Client: The target is a thioesterase from Thermoprotei.

Target sequence: MKSLDYSLKKRYRVERSHLASYVGSGSVDVLSTPSLISFMEDACKTLAEMFIEQSKVTVGTHIDVYHVSPAMLGDEVEIEAKVLSIKGKKLEFFIQAWSGNTLIGYGIHERAVVEPSRFKSEGRVINKSNS

Starting minibinder: QRRSELFKGLTPEQAKEREEALAEFRRKGEELPEDPNLIFELLSSDGRPEILPGPDTPENRRKFDERAREFGPDVIVLTITRRARNQ

Folding the sequences together gives this model.
């Protein structure tokens, strides 16, 4: 029996709008945790597109991240996302963030496969998680 | 994904090219031969994507990393590997 492992690497430059002092989550000029999470979710969303029908999309449903080292304005942060499982409409990922040889953060992310038609405005309220 | 100001500006053509590249890469992954320990990488940026096949060895991973650097800092690297399970 054979198996395939899927991963994605994507780089993000730390810009002023990503800093903790700018987004209000802290007082210093380092990459904010919300911005790190945003990079991680973007990477996982992109990787998820390898596994879903073109008629479908994914939405984030869970993220658990340890932000363990700072990154500074102008640094490049490389996100590596790896597929841990695909079960029904649920995808689970392991994520690491690196700047050079420094581990910036790591964690787990879950996404749900949904039909875009669930977002039609025929009086329906679209359920979503803030991710 | 393209939530930051830096990434919101994809033209419709660029978005279509990226979607087509992802679809092609997925098809190639589904068509992979039974040979274990293969690695395929898709390198994608604002130009034409490139798919790099080969054995999953440290030498090939280094060569693929060098090629990715030639694409520039905005490259997206997608990787598919095949290995024997329960070995």
């Amino acid at each position: 029996m054979k198996s395939l492992d899927y991963s994605l690497k994507k780089r993000y430059r730390v810009e002023r709008s990503h800093l903790a002092s700018y987004v209000g989550s802290g007082s210093v000029d380092v990459l904010s945790t919300p911005s790190l999470i945003s990079f991680m979710e973007d990477a996982c969303k992109t990787l998820a597109e390898m596994f879903i029908e073109q008629s479908k999309v994914t939405v984030g449903t869970h993220i658990d991240v340890y932000h363990v080292s700072p990154a500074m304005l102008g640094d490049e942060v490389e996100i590596e996302a790896k597929v841990l499982s695909i079960k029904g409409k649920k995808l689970e990922f392991f994520i690491q963030a690196w700047s050079g040889n420094t581990l910036i953060g790591y964690g787990i992310h879950e996404r749900a496969v949904v039909e875009p038609s669930r977002f039609k405005s025929e009086g329906r309220v679209i359920n979503k998680s803030n991710s | 994904q393209r939530r930051s100001e830096l990434f919101k500006g994809l033209t419709p053509e660029q978005a279509k090219e990226r979607e087509e590249a992802l679809a092609e890469f997925r098809r190639k992954g589904e068509e992979l031969p039974e040979d274990p320990n293969l690695i395929f990488e898709l390198l994608s940026s604002d130009g034409r994507p490139e798919i790099l096949p080969g054995p999953d060895t440290p030498e090939n991973r280094r060569k693929f990393d060098e090629r990715a650097r030639e694409f520039g800092p905005d490259v997206i690297v997608l990787t598919i590997t095949r290995r024997a399970r329960n070995q």

Consultant: Every structure and binding effect here is computed, not measured.

Client: What happens with the binder swaps P73I, I76T and A84R?

Consultant: Predicted affinity falls sharply, and no reliable complex emerges. Binder I76 originally rests against target L8 and K10, while P73 and A84 make little or no contact. Losing that hydrophobic strand residue is a plausible cause, though the swaps aren't separated.

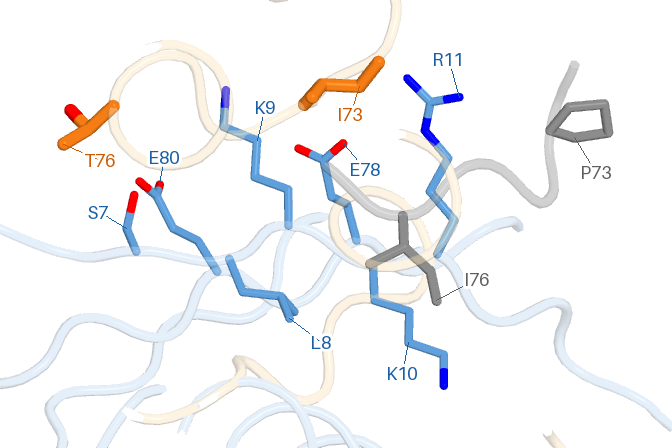
I76T and P73I overlaid on the starting pose near target L8, K10 and R11, with old side chains gray, new ones orange and target residues blue. The close-ups each come from a single predicted structure, whose polar contacts are dashed; a bond that most other predictions lack is treated as absent in the text.

Client: What about P36G, K63R and V75A?

Consultant: Computed binding goes up, so this design becomes the template for further swaps. Binder positions 36 and 63 make no lasting contact, and 75 only grazes the target before and after. Elsewhere, binder L6 and A68 gain backbone hydrogen bonds to target E49 and R11, respectively. The binder may settle differently, but no single swap can be credited.

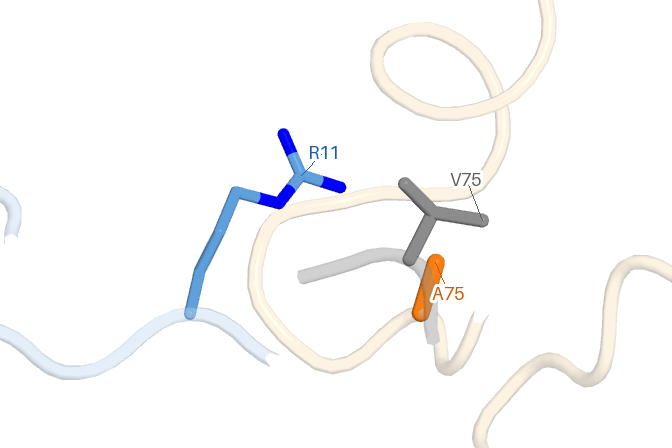
V75A beside target R11.

Client: And I76Q, T79L and T81L?

Consultant: They are predicted to be severely damaging, leaving no dependable binding pose. In the template, binder T79 and T81 pair through their backbones with target S7 and D5. Leucine favors strands less than threonine does, and polar glutamine may suit target L8 poorly.

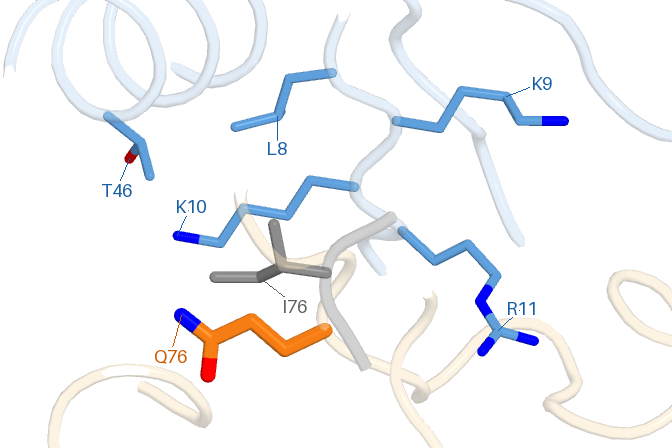
I76Q superimposed on the template's pose near target L8 and K10.

Client: How do F25L, E30D and I80G fare?

Consultant: The modelled interaction gets much weaker, and the binder's placement becomes uncertain. Binder F25 normally leans on target M50, and I80 on target L4 and Y6, while E30 is peripheral. Glycine removes a packing side chain and probably loosens the strand.

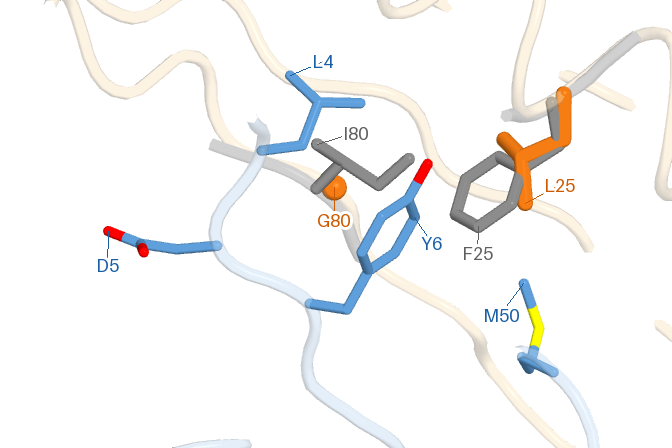
I80G and F25L with target L4, Y6 and M50.

Client: What do R69K, V77Y and L78V do?

Consultant: Computed binding drops steeply. Binder Y77 keeps the backbone pairing with target K9, and V78 still meets target L8 and M50, perhaps less snugly than leucine. Salt bridges vanish between binder R69 and target E76, and between binder D65 and target K9. Strand pairing alone appears insufficient.

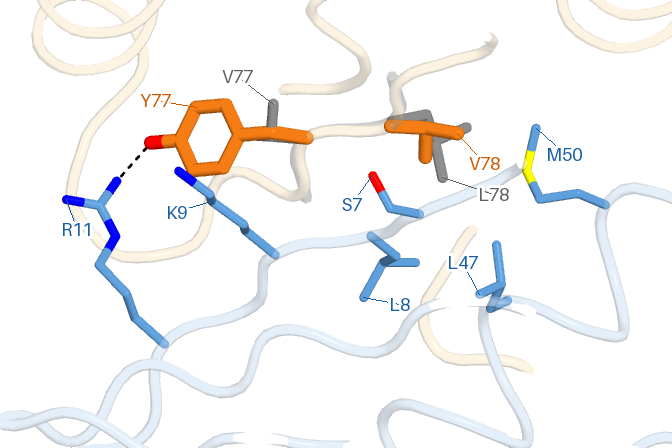
L78V and V77Y near target L8, K9 and M50.

Client: And E19Y alone?

Consultant: It is predicted to impair binding. E19, on the binder's first helix, hydrogen-bonds to target Q54, whereas tyrosine merely lies against it. That suggests the polar bond is worth more than added bulk.

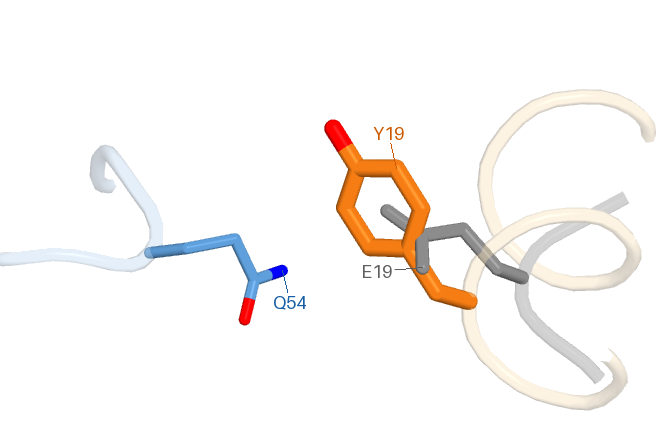
E19Y beside target Q54.

Client: Suppose the swaps are Q1L, F25L and L78A?

Consultant: Predicted affinity falls a long way, with no credible docking. Binder Q1 has no stable contact, but F25 and L78 both cover target M50, and L78 also reaches target L8. Shrinking both probably leaves this hydrophobic patch poorly filled.

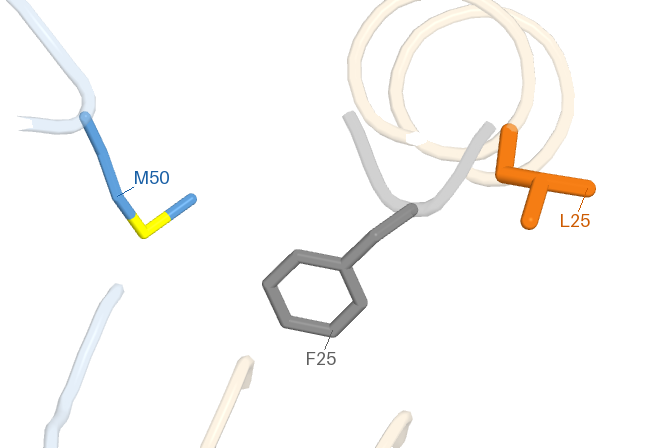
F25L overlaid on the template's pose beside target M50.

Client: What of E5K, E19L and I76Y?

Consultant: Together they are predicted to impair binding greatly. Binder position 5 trades a salt bridge with target K10 for one with D42, binder L19 cannot keep the hydrogen bond to target Q54, and binder Y76 extends to target T46. The new contacts look reasonable, so the size of the loss isn't readily explained.

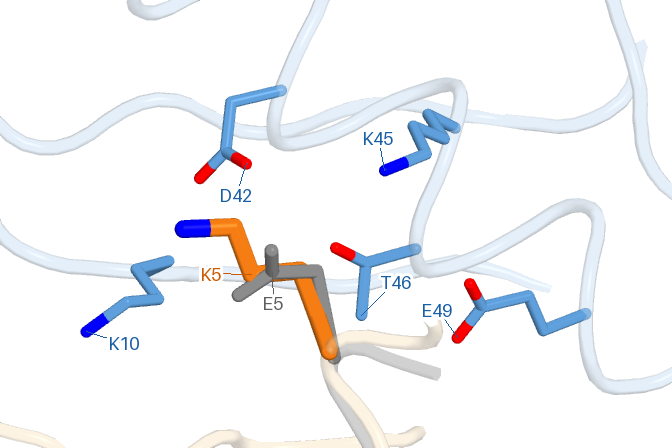
E5K among target K10, D42, T46 and E49.

Client: How about R26L, T79K and T81I?

Consultant: Computed binding goes far down, and no trustworthy pose remains. Binder R26 only brushes target M50 in the template, so suspicion falls on the strand threonines. Their bonds to the target use the backbone, but their side chains may help preserve the strand's geometry.

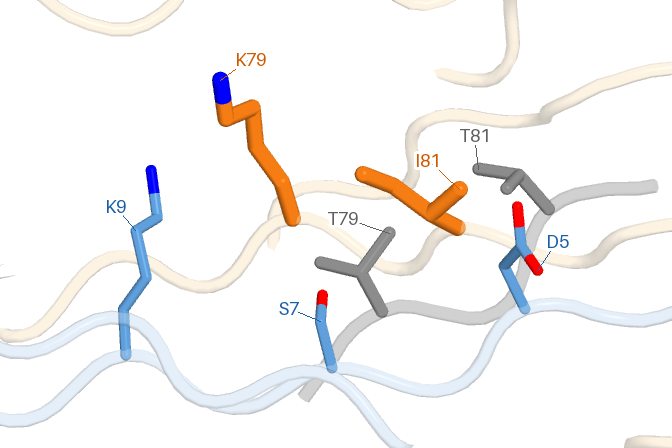
T79K and T81I placed on the template's pose opposite target D5, S7 and K9.

Client: And E5D, R69K and R83Q?

Consultant: The modelled interaction gets weaker. The binder's shorter D5 keeps the salt bridge to target K10, but its loop loses backbone hydrogen bonds to target E49. Binder K69 drops the bridge to target E76, and Q83 offers target D5 a hydrogen bond in place of a charge pair. Any of these could contribute.

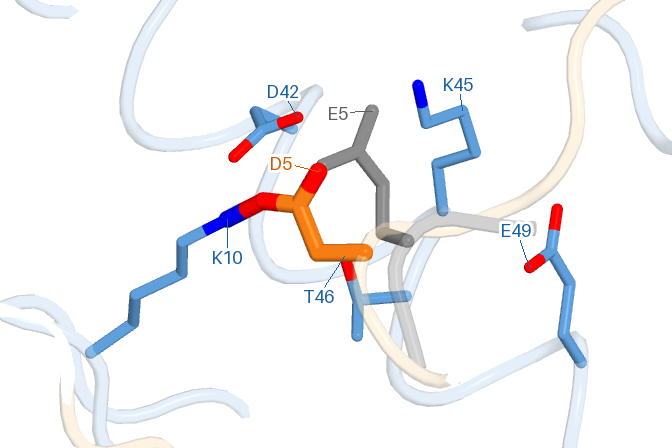
E5D near target K10, D42 and E49.

Client: What follows from E19T, R69K and I80D?

Consultant: Predicted affinity plunges, and the binder finds no convincing position. Aspartate puts a charge where binder I80 nestles against target L4 and Y6, which is probably costly. The other swaps also alter the partners of target Q54 and E76.

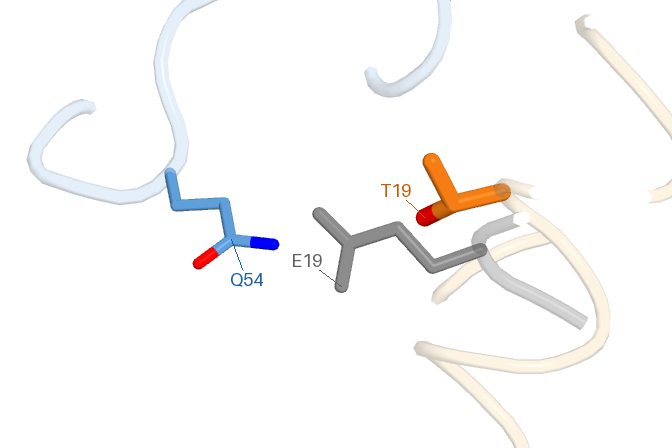
E19T superimposed on the template's pose beside target Q54.

Client: What about E5R, R69H and R82L?

Consultant: That combination is predicted to be highly damaging. Binder R5 bridges to target E49 but approaches the positive K45, binder H69 hydrogen-bonds to target R11, and binder L82 loses the hydrogen bond to target S3. The pose shifts, and binder S4 and L6 let go of target E49, which new contacts apparently fail to offset.

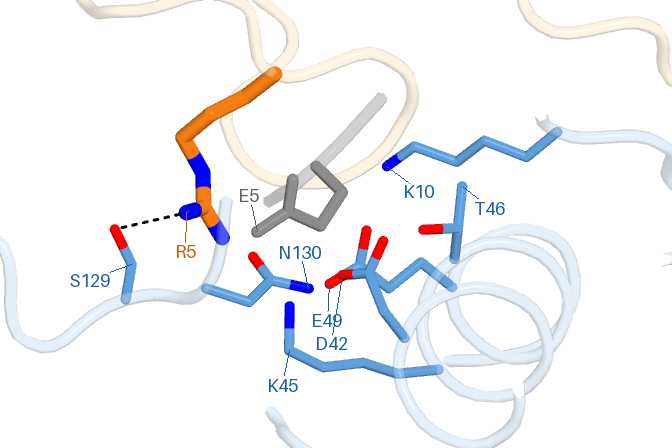
E5R near target D42, K45 and E49.

Client: And E41L by itself?

Consultant: Predicted affinity rises, and this design becomes the template. Position 41, on the binder's first strand, makes no sustained target contact with either side chain, so contacts don't explain the gain. Leucine might stabilize the binder's own fold.

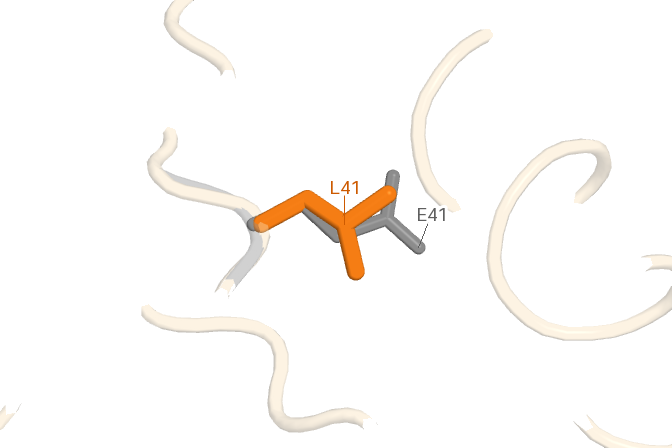
E41L, with no target residue near enough to show.

Client: What does V77A do?

Consultant: It is predicted to be tolerated, with no clear gain, so the template keeps valine. Alanine preserves the backbone bond to target K9, suggesting that a larger side chain is unnecessary here.

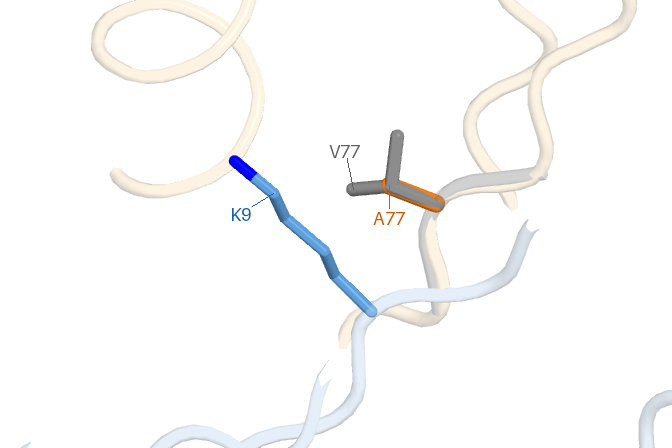
V77A opposite target K9.

Client: How does E5T fare?

Consultant: Computed binding stays about level, and the template stands. Binder E5, now salt-bridged to target K45, gives way to a threonine that hydrogen-bonds to it. Contact with target T46 and the backbone bond to E49 survive, so the charge seems dispensable.

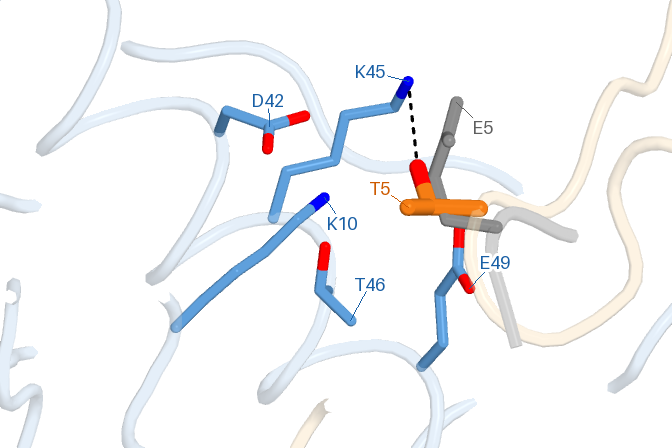
E5T beside target K45, T46 and E49.

Client: And R3H, A68R and R83M?

Consultant: Predicted affinity falls. Binder R68 reaches target E78 but brings positive charge near target K9 and R11, and the binder's backbone bonds to R11 and salt bridge to K9 disappear. Binder M83 also forfeits the bridge to target D5, while position 3 stays marginal. Repulsion is a plausible contributor.

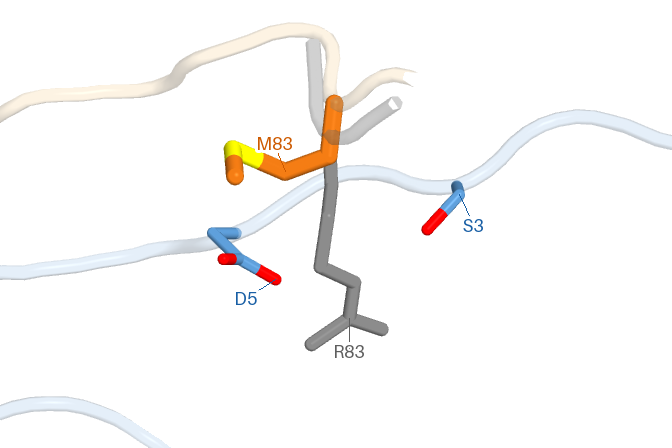
R83M next to target S3 and D5.

Client: What happens with R2L, I80V and R83E?

Consultant: The modelled interaction is essentially unchanged, so the template stays. Binder position 2 remains unengaged, and V80 still fits against target L4 and Y6. Binder E83 keeps the backbone bond to target S3 despite facing the negative D5, suggesting that the salt bridge there is optional.

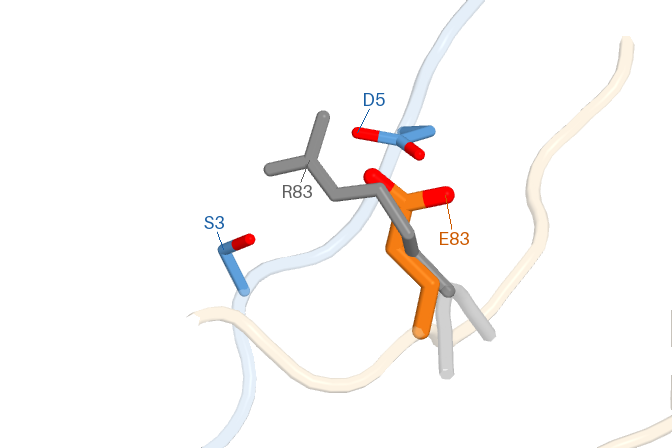
R83E next to target S3 and D5.

Client: What about L6H?

Consultant: Computed binding goes down. Binder L6 lies against target T46 and E49 and bonds to E49 through its backbone. Histidine only skims target K10 and K45, and binder E5 loses its own backbone bond to E49. Leucine probably holds this loop in place.

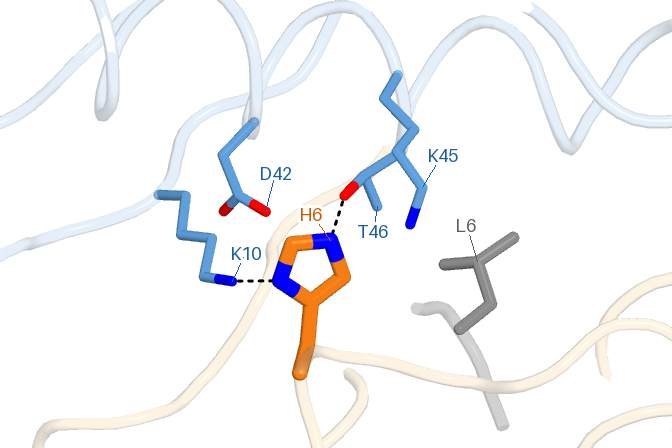
L6H near target K10, K45 and T46, with the template overlaid on the new pose.

Client: Which design comes out best overall?

Consultant: The one carrying P36G, E41L, K63R and V75A, whose predicted binding is far stronger than the starting design's.

Final sequence: QRRSELFKGLTPEQAKEREEALAEFRRKGEELPEDGNLIFLLLSSDGRPEILPGPDTPENRRRFDERAREFGPDAIVLTITRRARNQ

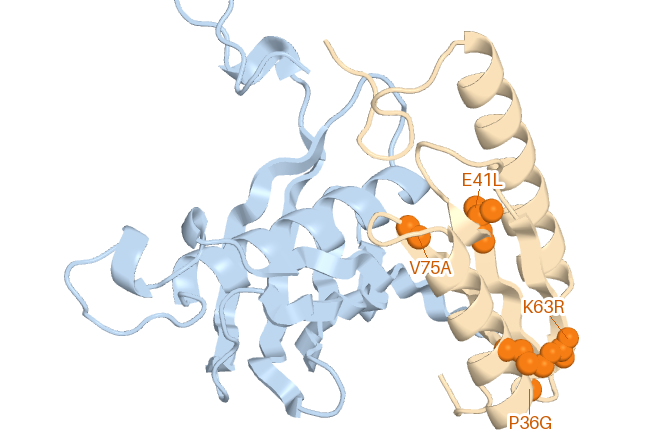
The final complex, with the target pale blue, the binder pale orange and the swapped side chains as orange spheres.

Client: So what does this target want from a binder?

Consultant: The predictions favor a strand whose backbone, at binder positions 77, 79, 81 and 83, pairs with target K9, S7, D5 and S3. Hydrophobic side chains support it: binder I76 against target L8 and K10, binder L78 and F25 over target M50, and isoleucine or valine at 80 against target L4 and Y6. Position 77 tolerates alanine, and 83 seems not to need its positive charge.

They also favor a binder loop holding target T46 and E49, with leucine at 6 and glutamate or threonine at 5. Binder E19 is best retained, as are the bridge from binder D65 to target K9 and the backbone bonds from binder A68 and G72 to target R11.

They disfavor shrinking the side chains over target M50, polar residues at binder 76, glycine or aspartate at 80, replacing both T79 and T81, and positive charge at 5 or 68, although all these warnings rest on combined swaps. The predicted gains come from positions with little or no target contact, so those deserve exploring while the interface is kept intact.